Designing an antibody Fv against a Burkholderiales Ap4A hydrolase

The target was a diadenosine tetraphosphate (Ap4A) hydrolase from Burkholderiales, possibly just one domain of the protein. The binder was an antibody Fv, made of heavy and light variable domains.

Target sequence: MHEAPKFRVICAAEAGFPAFYRLVWREHVREFSDLDKEDRMLCMEAVTAVEQGMRELLAPSKINLATLGNVVPHLHWHVIARYDWDSHFPGPVWAGAQRERAQAREAEVAAKLPALETRIIERLRSI

Starting design: VH: EVKLHQSGAELVNPGASVKISCKAPGYDSEDEFLEWVKQRPGHGLEWIGEILHEFGFENYNEKFKDKATFTADTSSNTAYMQLSSLTSDDSAVYYCAKDYGKYWGQGTTVTVSS VL: DIELTQSPSSMYASLGERVTITCKASQDVSKYLNWFQQKPGKSPKTLIYHSSKRLDGVPSRFSGSGSGQDYSLIISSLEFEDMGIYYCLQNRAFPETFGGGTKLELK

This is the structural model for those sequences.
Amino acid sequence: MHEAPKFRVICAAEAGFPAFYRLVWREHVREFSDLDKEDRMLCMEAVTAVEQGMRELLAPSKINLATLGNVVPHLHWHVIARYDWDSHFPGPVWAGAQRERAQAREAEVAAKLPALETRIIERLRSI
Amino acid sequence: EVKLHQSGAELVNPGASVKISCKAPGYDSEDEFLEWVKQRPGHGLEWIGEILHEFGFENYNEKFKDKATFTADTSSNTAYMQLSSLTSDDSAVYYCAKDYGKYWGQGTTVTVSS
Amino acid sequence: DIELTQSPSSMYASLGERVTITCKASQDVSKYLNWFQQKPGKSPKTLIYHSSKRLDGVPSRFSGSGSGQDYSLIISSLEFEDMGIYYCLQNRAFPETFGGGTKLELK
């Protein structure tokens, strides 16, 4: 199902973080400020839709939003569901682990991803 | 300025495979979206699909999911489309393109002998 | 799949003539419609994107308009180099789809 003409939402396969998504701009731009105002607003509405779906279905402790992009210098936003039991909380996912992975809890979150992705698509259609 | 360069024409036997390359000096074909298009006389143009290699993202038109496979070679900054199990219906000109068709390759003619 | 119907399928026109080519989508494409030109033996060249936005380097005689399901490409004063085939493309929904083309020939 096509989510939007100007961006794609991609699930990343990140060990320890089952709900780790990227909103990737389709046209090549490097920086968020390379977008005009209309596209910046569209981009942030799309990020918000992904976050809202996560909050509705996954009950995360916190959502993390970050663009970064040193390795892939093409505009994308990370949208990551964080839990106080995840291996890195309260540190960022790119820092050092602070505890062992809770694989059973991770599997519970992973089982909700099909429903989450349906909800995200529904929300993206209205923006 | 980005100009997409494709590999040369191919004459191939039915049932074989062919691999078409697409490369542009001045952009990273693995970090940016690339799309592929088929053109046959009398059948118009068909979108085959798109790839963003670094994020493992591939999106195929359902009609081509068993026909086309997208790959990339990091060391040469080259994108590829492989067509398998070739038939006469696969005889066409194939294009790579990017940024909603702002940039098009010159096309690669594939002729499947009958 | 979204179908795009171009009209006419072919036409003859004189130098200096105003030419209009239409593209009708089977459903709303919300201005996510592009126009491109293909000359014999050449690769496609995009002229108009997002219904009405002209790509850099495209002559000002080319313009696009439309919304919803109905779109047009206009050449205000036909020149010799404008001969070729014109296509519309929608990128609103997957798969992206093309119109059947309009062949433009000099009278």

The site combined strand residues (Glu3, Arg8, Ile10, Arg22, Val24, Trp25 and His76) with loop residues (Pro5, Lys6, Arg26 to His28, and Val71 to His74). Binder residues are labelled heavy or light, and all others are the target's. Numbering runs sequentially along each chain, not by an antibody scheme. Every structure and binding effect here was computed, not measured. Each round was built on and compared with the best design so far, the incumbent.

Round 1. Three swaps were made together: heavy Asp31→Leu, heavy Phe57→Trp and light Asn91→Tyr. The aspartate had rested on Val72, the phenylalanine on Arg8 and Ile10, and the asparagine had grazed Pro5. Computed binding was about level, so the starting design stayed. Heavy Trp57 reached Glu3 as well, light Tyr91 packed against Pro5, and heavy Asn59 gained a hydrogen bond to Glu3. However, heavy Leu31 found no steady partner and heavy Tyr100 lost its hydrogen bond to the Pro5 backbone. Gains and losses may have cancelled.

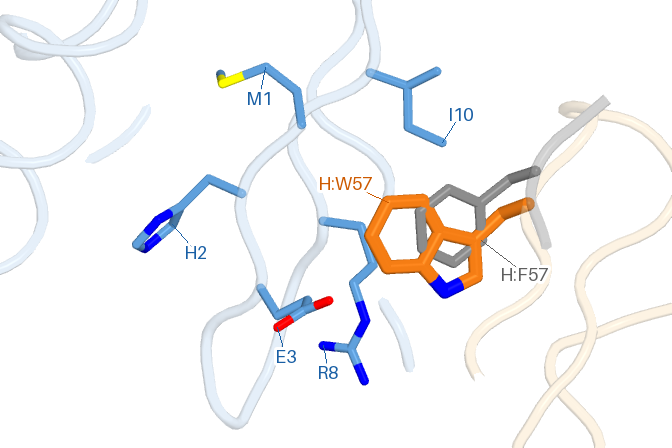
Heavy Phe57→Trp is shown near Glu3, Arg8 and Ile10, with the old side chain gray, the new one orange and target residues blue. The close-ups each come from a single predicted structure, whose polar contacts are dashed; some don't hold up in repeat predictions, and the text doesn't count them.

Round 2. Heavy Phe33→Tyr added a hydroxyl to a CDR-H1 ring that lay against Arg8, Val24 and Arg26. Predicted binding was far weaker, and the swap was dropped. The variant could not be placed reliably on the target, so its contacts were unknown. Plausibly the ring fitted snugly between the valine and the arginines, leaving no room or hydrogen-bond partner for a hydroxyl.

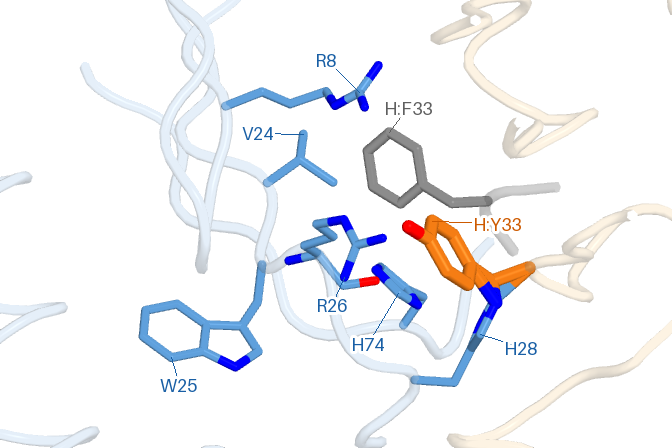
Heavy Phe33→Tyr is shown with Arg8, Val24, Arg26 and their neighbours.

Round 3. Heavy Phe33→Met was paired with heavy Tyr100→Trp. The phenylalanine had covered Arg8, Val24 and Arg26, while the CDR-H3 tyrosine had leaned on Arg26 and hydrogen-bonded to the Pro5 backbone. This variant ranked far worse and was discarded. It too lacked a trustworthy binding geometry. Flexible methionine may have been a poor substitute for a flat ring, or tryptophan may have been too bulky, but the two effects could not be separated.

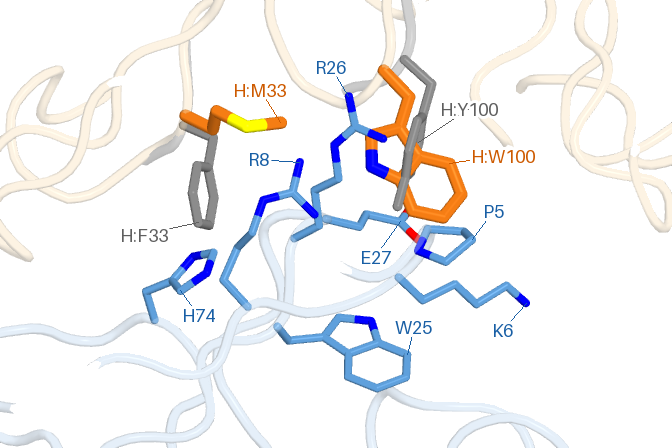
Heavy Tyr100→Trp and heavy Phe33→Met are shown near Pro5, Arg8, Arg26 and Glu27.

Round 4. Light Tyr32→Phe removed the hydroxyl from a CDR-L1 ring lying against Pro5 and Lys6. The modelled interaction got stronger, and the variant became the incumbent. Phenylalanine kept both contacts, although the salt bridge from light Glu96 to Arg26 disappeared. The contacts did not explain the gain. One possibility is that proline and the carbon chain of lysine needed only a nonpolar face, and the hydroxyl had cost something to strip of water.

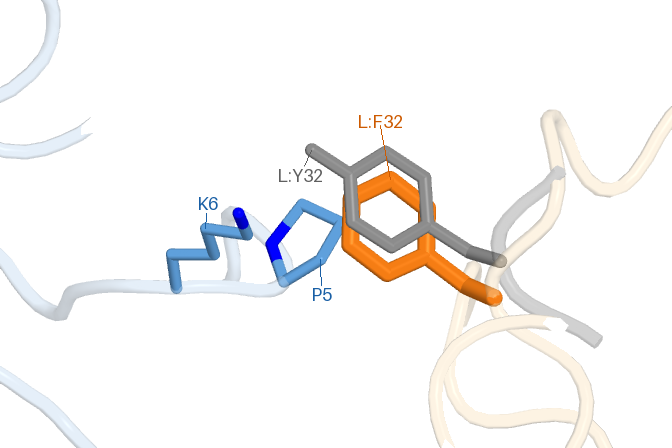
Light Tyr32→Phe is shown beside Pro5 and Lys6.

Round 5. Two swaps fell in CDR-H2, heavy Leu52→Phe and heavy Phe57→Tyr. The leucine had only brushed Val24, and the phenylalanine had sat on Arg8 and Ile10. Computed binding went up, and both were carried forward. Heavy Phe52 spread across Val24, Val72 and His74, while heavy Tyr57 kept the old packing and added a hydrogen bond to Arg8. The larger ring probably filled spare room on a mostly nonpolar patch, and the hydroxyl had a polar partner. Either swap could have supplied most of the benefit.

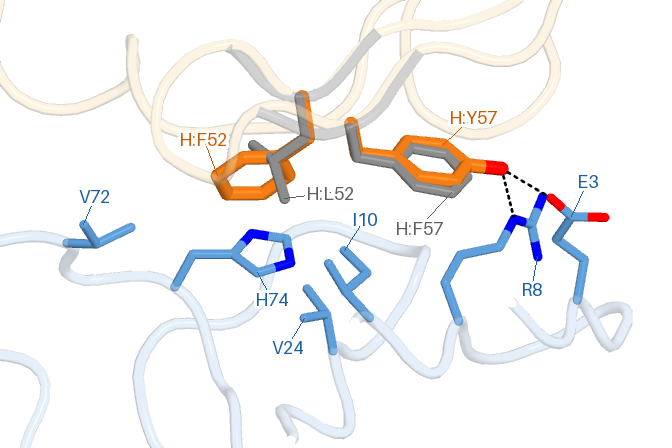
Heavy Phe57→Tyr and heavy Leu52→Phe are shown with Arg8, Ile10, Val24, Val72 and His74.

Round 6. Heavy Phe55→Val came with heavy Tyr57→Trp. The phenylalanine had spanned Arg22, Val24, Val72 and His76, and the tyrosine had packed against Ile10 and Arg8, hydrogen-bonding to the latter. The predicted effect was strongly negative, so the incumbent stood. No dependable model of the complex emerged. Since heavy Trp57 had been tolerated among the swaps of round 1, suspicion fell mainly on valine, which was probably too short to cover the same surface. Losing the tyrosine's hydrogen bond may also have counted.

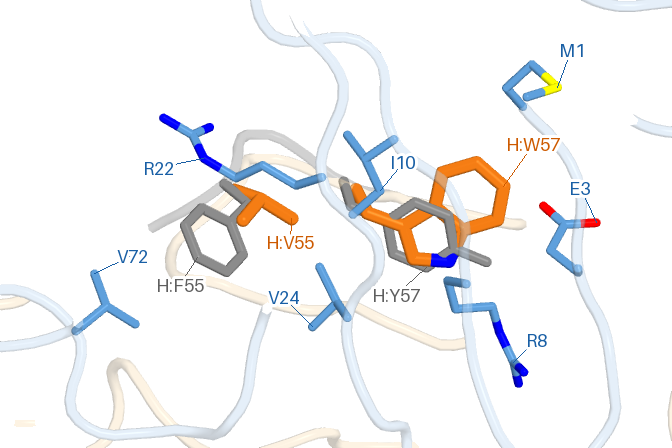
Heavy Phe55→Val and heavy Tyr57→Trp are laid onto the earlier design's pose, near Arg8, Ile10, Arg22, Val24 and Val72.

Round 7. Heavy Asp99→Ser replaced an acid that touched the like-charged Glu27 and hydrogen-bonded to the His28 backbone. The ranking hardly moved, and the aspartate was retained. Serine made only glancing contact with His28. Heavy Phe33 picked up His74, while heavy Glu32 lost its hydrogen bond to His28. Any relief from charge repulsion seemed to be offset by the lost hydrogen bonds.

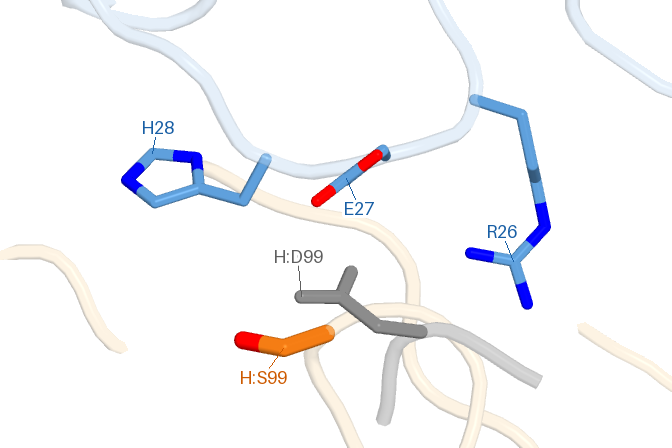
Heavy Asp99→Ser is shown beside Arg26, Glu27 and His28.

Round 8. The swaps were heavy Tyr57→His and heavy Asn59→Pro. The tyrosine had lain on Arg8 and Ile10 with a hydrogen bond to Arg8, whereas the asparagine had no steady contact in this incumbent. Computed binding went down sharply, and neither was kept. Histidine preserved the packing but not the hydrogen bond, and proline had no stable partner. That bond alone seemed unlikely to explain so large a fall, since the starting design also lacked it. Proline may have distorted the backbone at the end of CDR-H2, or the smaller, more polar histidine may have suited Ile10 poorly.

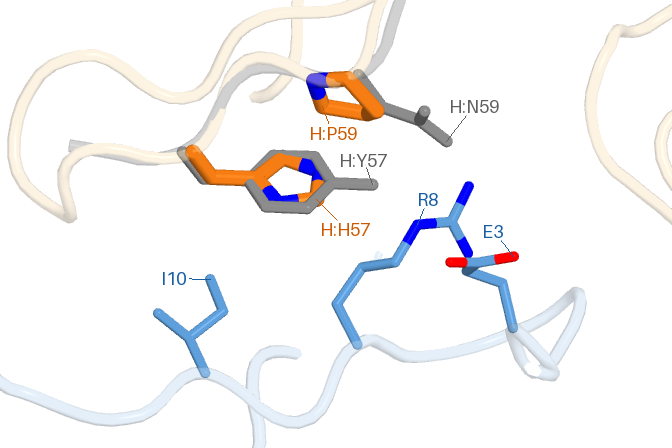
Heavy Tyr57→His and heavy Asn59→Pro are shown near Glu3, Arg8 and Ile10.

Round 9. Heavy Ser29→Leu was combined with heavy Tyr100→Val. The serine had no lasting target contact, while the tyrosine packed against Pro5 and Arg26 and hydrogen-bonded to Arg8 and the Pro5 backbone. Predicted binding was stronger, making this the new incumbent. Heavy Leu29 stayed clear of the target, and heavy Val100 settled against Arg26 and Glu27 without either hydrogen bond. Heavy Tyr27 and heavy Asp99 both gained packing on His28, and light Glu96 recovered its salt bridge to Arg26. A compact side chain may have let the surrounding loops seat better, though an indirect effect of the leucine could not be excluded.

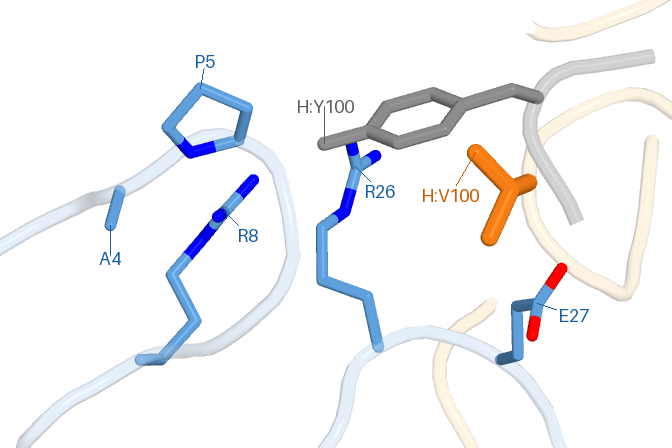
Heavy Tyr100→Val is shown with Pro5, Arg8, Arg26 and Glu27.

Round 10. Light Arg92→Tyr changed a CDR-L3 residue that rested against Pro5. The modelled interaction was essentially unchanged, and arginine stayed. Tyrosine made the same contact, while heavy Asp99 lost its packing on His28. Pro5 apparently accepted an arginine chain or an aromatic ring about equally well.

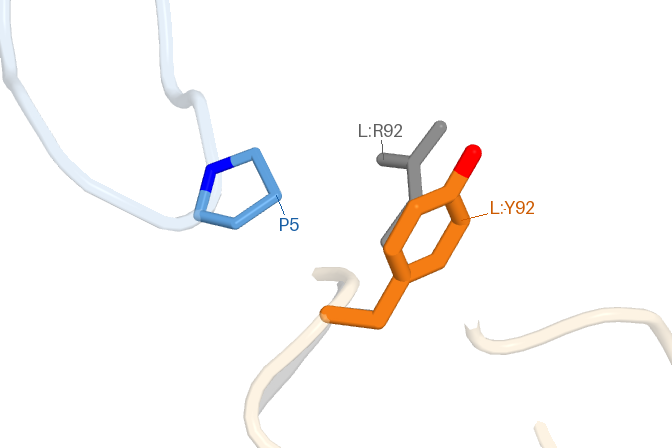
Light Arg92→Tyr is shown beside Pro5.

Round 11. Light Ser30→Gln, light Ser51→Ala and light Phe94→Leu were tried together. Neither serine had a steady target contact, and the phenylalanine lay against Glu3. The predicted effect was positive, and all three entered the incumbent. Light Gln30 and light Ala51 remained off the interface, light Leu94 kept the Glu3 contact, and heavy Tyr57 now touched Glu3 too. The smaller leucine may have let Glu3 nestle between the two chains, but the former serine positions could have mattered through loop shape.

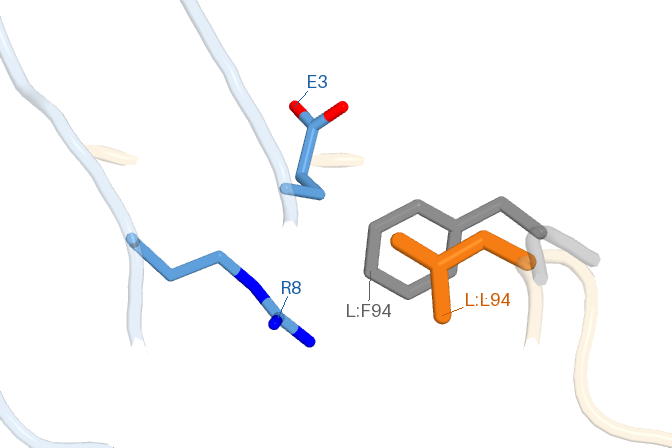
Light Phe94→Leu is shown near Glu3 and Arg8.

Round 12. Heavy Asn59→His and light Leu94→Ala both altered neighbours of Glu3. The asparagine had by now formed a hydrogen bond to it, and the leucine packed against it. Computed binding held roughly steady, leaving the incumbent in place. Histidine kept the hydrogen bond and added packing, whereas alanine scarcely reached Glu3. Heavy Tyr57 gained a hydrogen bond to Glu3, but the acidic heavy Glu50 now lay close to it. Better hydrogen bonding may have been balanced by repulsion and the lost leucine contact.

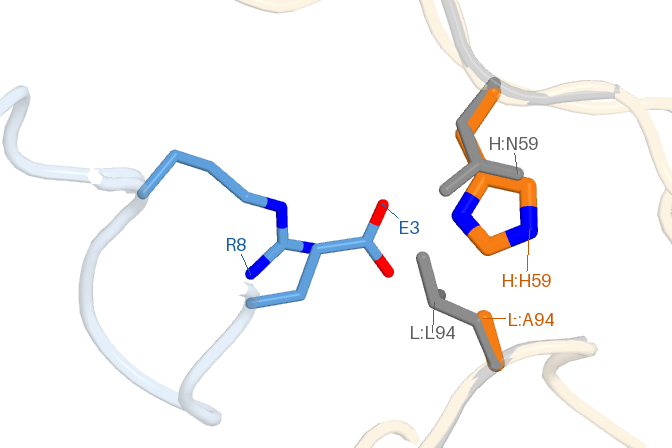
Heavy Asn59→His and light Leu94→Ala are shown with Glu3 and Arg8.

Round 13. Heavy Glu32→Gln accompanied heavy Val100→Asn. The glutamate had rested on His28, and the valine on Arg26 and Glu27. The design ranked worse and was set aside. Glutamine still touched His28, and asparagine packed against and hydrogen-bonded to Arg26 but left Glu27. Heavy Tyr57 also lost its contact with Glu3, and heavy Asp99 its packing on His28. The new hydrogen bond perhaps failed to repay the cost of burying an amide, although removing the glutamate's charge may also have hurt.

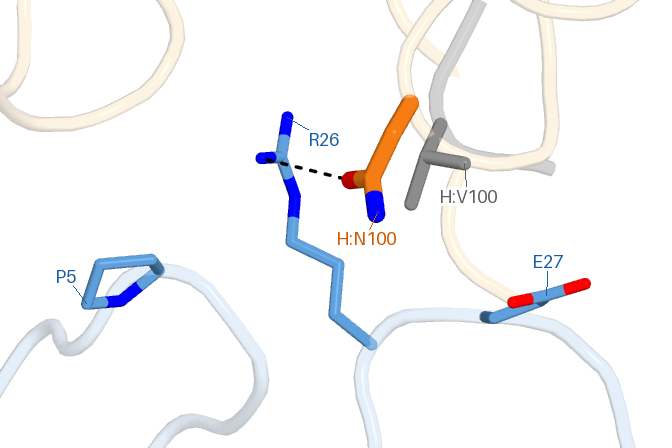
Heavy Val100→Asn is shown near Pro5, Arg26 and Glu27.

Round 14. Heavy Phe33→Ile was made alongside heavy Glu35→Gln. The ring had contacted Arg8, Val24 and Arg26, and the glutamate had formed a salt bridge with Arg26. The modelled interaction got weaker, so both swaps were rejected. Isoleucine reached only Arg26, glutamine made just marginal contact with it, and heavy Asp99 no longer packed against His28. Reduced coverage and the missing charge pair were both plausible causes.

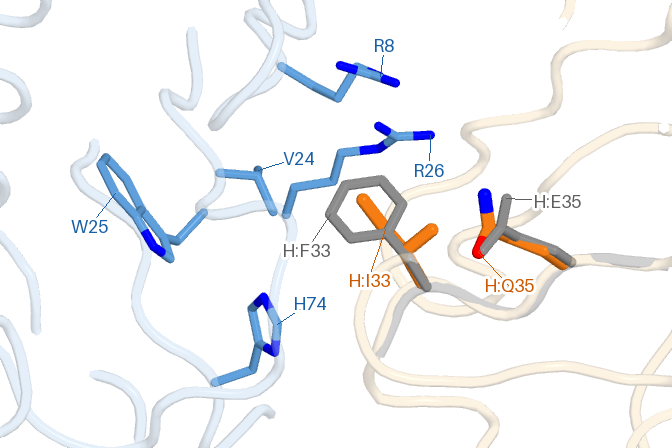
Heavy Phe33→Ile and heavy Glu35→Gln are shown with Arg8, Val24 and Arg26.

The best design overall was the one from round 11. It carried heavy Ser29→Leu, Leu52→Phe, Phe57→Tyr and Tyr100→Val, with light Ser30→Gln, Tyr32→Phe, Ser51→Ala and Phe94→Leu. Its predicted binding was far stronger than that of the start, and its interface was modelled with confidence.

Final design: VH: EVKLHQSGAELVNPGASVKISCKAPGYDLEDEFLEWVKQRPGHGLEWIGEIFHEFGYENYNEKFKDKATFTADTSSNTAYMQLSSLTSDDSAVYYCAKDVGKYWGQGTTVTVSS VL: DIELTQSPSSMYASLGERVTITCKASQDVQKFLNWFQQKPGKSPKTLIYHASKRLDGVPSRFSGSGSGQDYSLIISSLEFEDMGIYYCLQNRALPETFGGGTKLELK

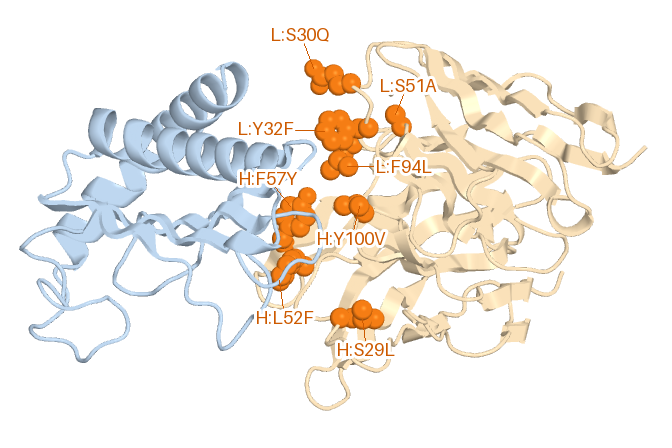
The whole final complex is shown with the target pale blue, the binder pale orange and side chains that differ from the start as orange spheres.

The predictions favored an aromatic core flanked by acids. Phenylalanines at heavy 33, 52 and 55 covered Val24 and, between them, Val72 and the nearby arginines and histidines, while heavy Tyr57 lay on Ile10 and hydrogen-bonded to Arg8. Heavy Glu35, heavy Glu50 and light Glu96 paired with Arg26, heavy Glu50 also with Arg8, and heavy Lys102 with Glu27. Around this core, the preferred designs had nonpolar side chains: phenylalanine at light 32 against Pro5 and Lys6, valine at heavy 100 against Arg26 and Glu27, and leucine at light 94. A hydrogen-bond donor at heavy 59 complemented Glu3, while light 92 and heavy 99 each tolerated a substitute.

The clearest thing to avoid was a hydroxyl on heavy Phe33, and every variant replacing that residue ranked worse. The predictions also argued against shrinking heavy Phe55, neutralizing heavy Glu35 or heavy Glu32, and placing histidine at heavy 57, proline at heavy 59, or tryptophan or asparagine at heavy 100. Each of those warnings came from paired swaps, so the blame remained shared.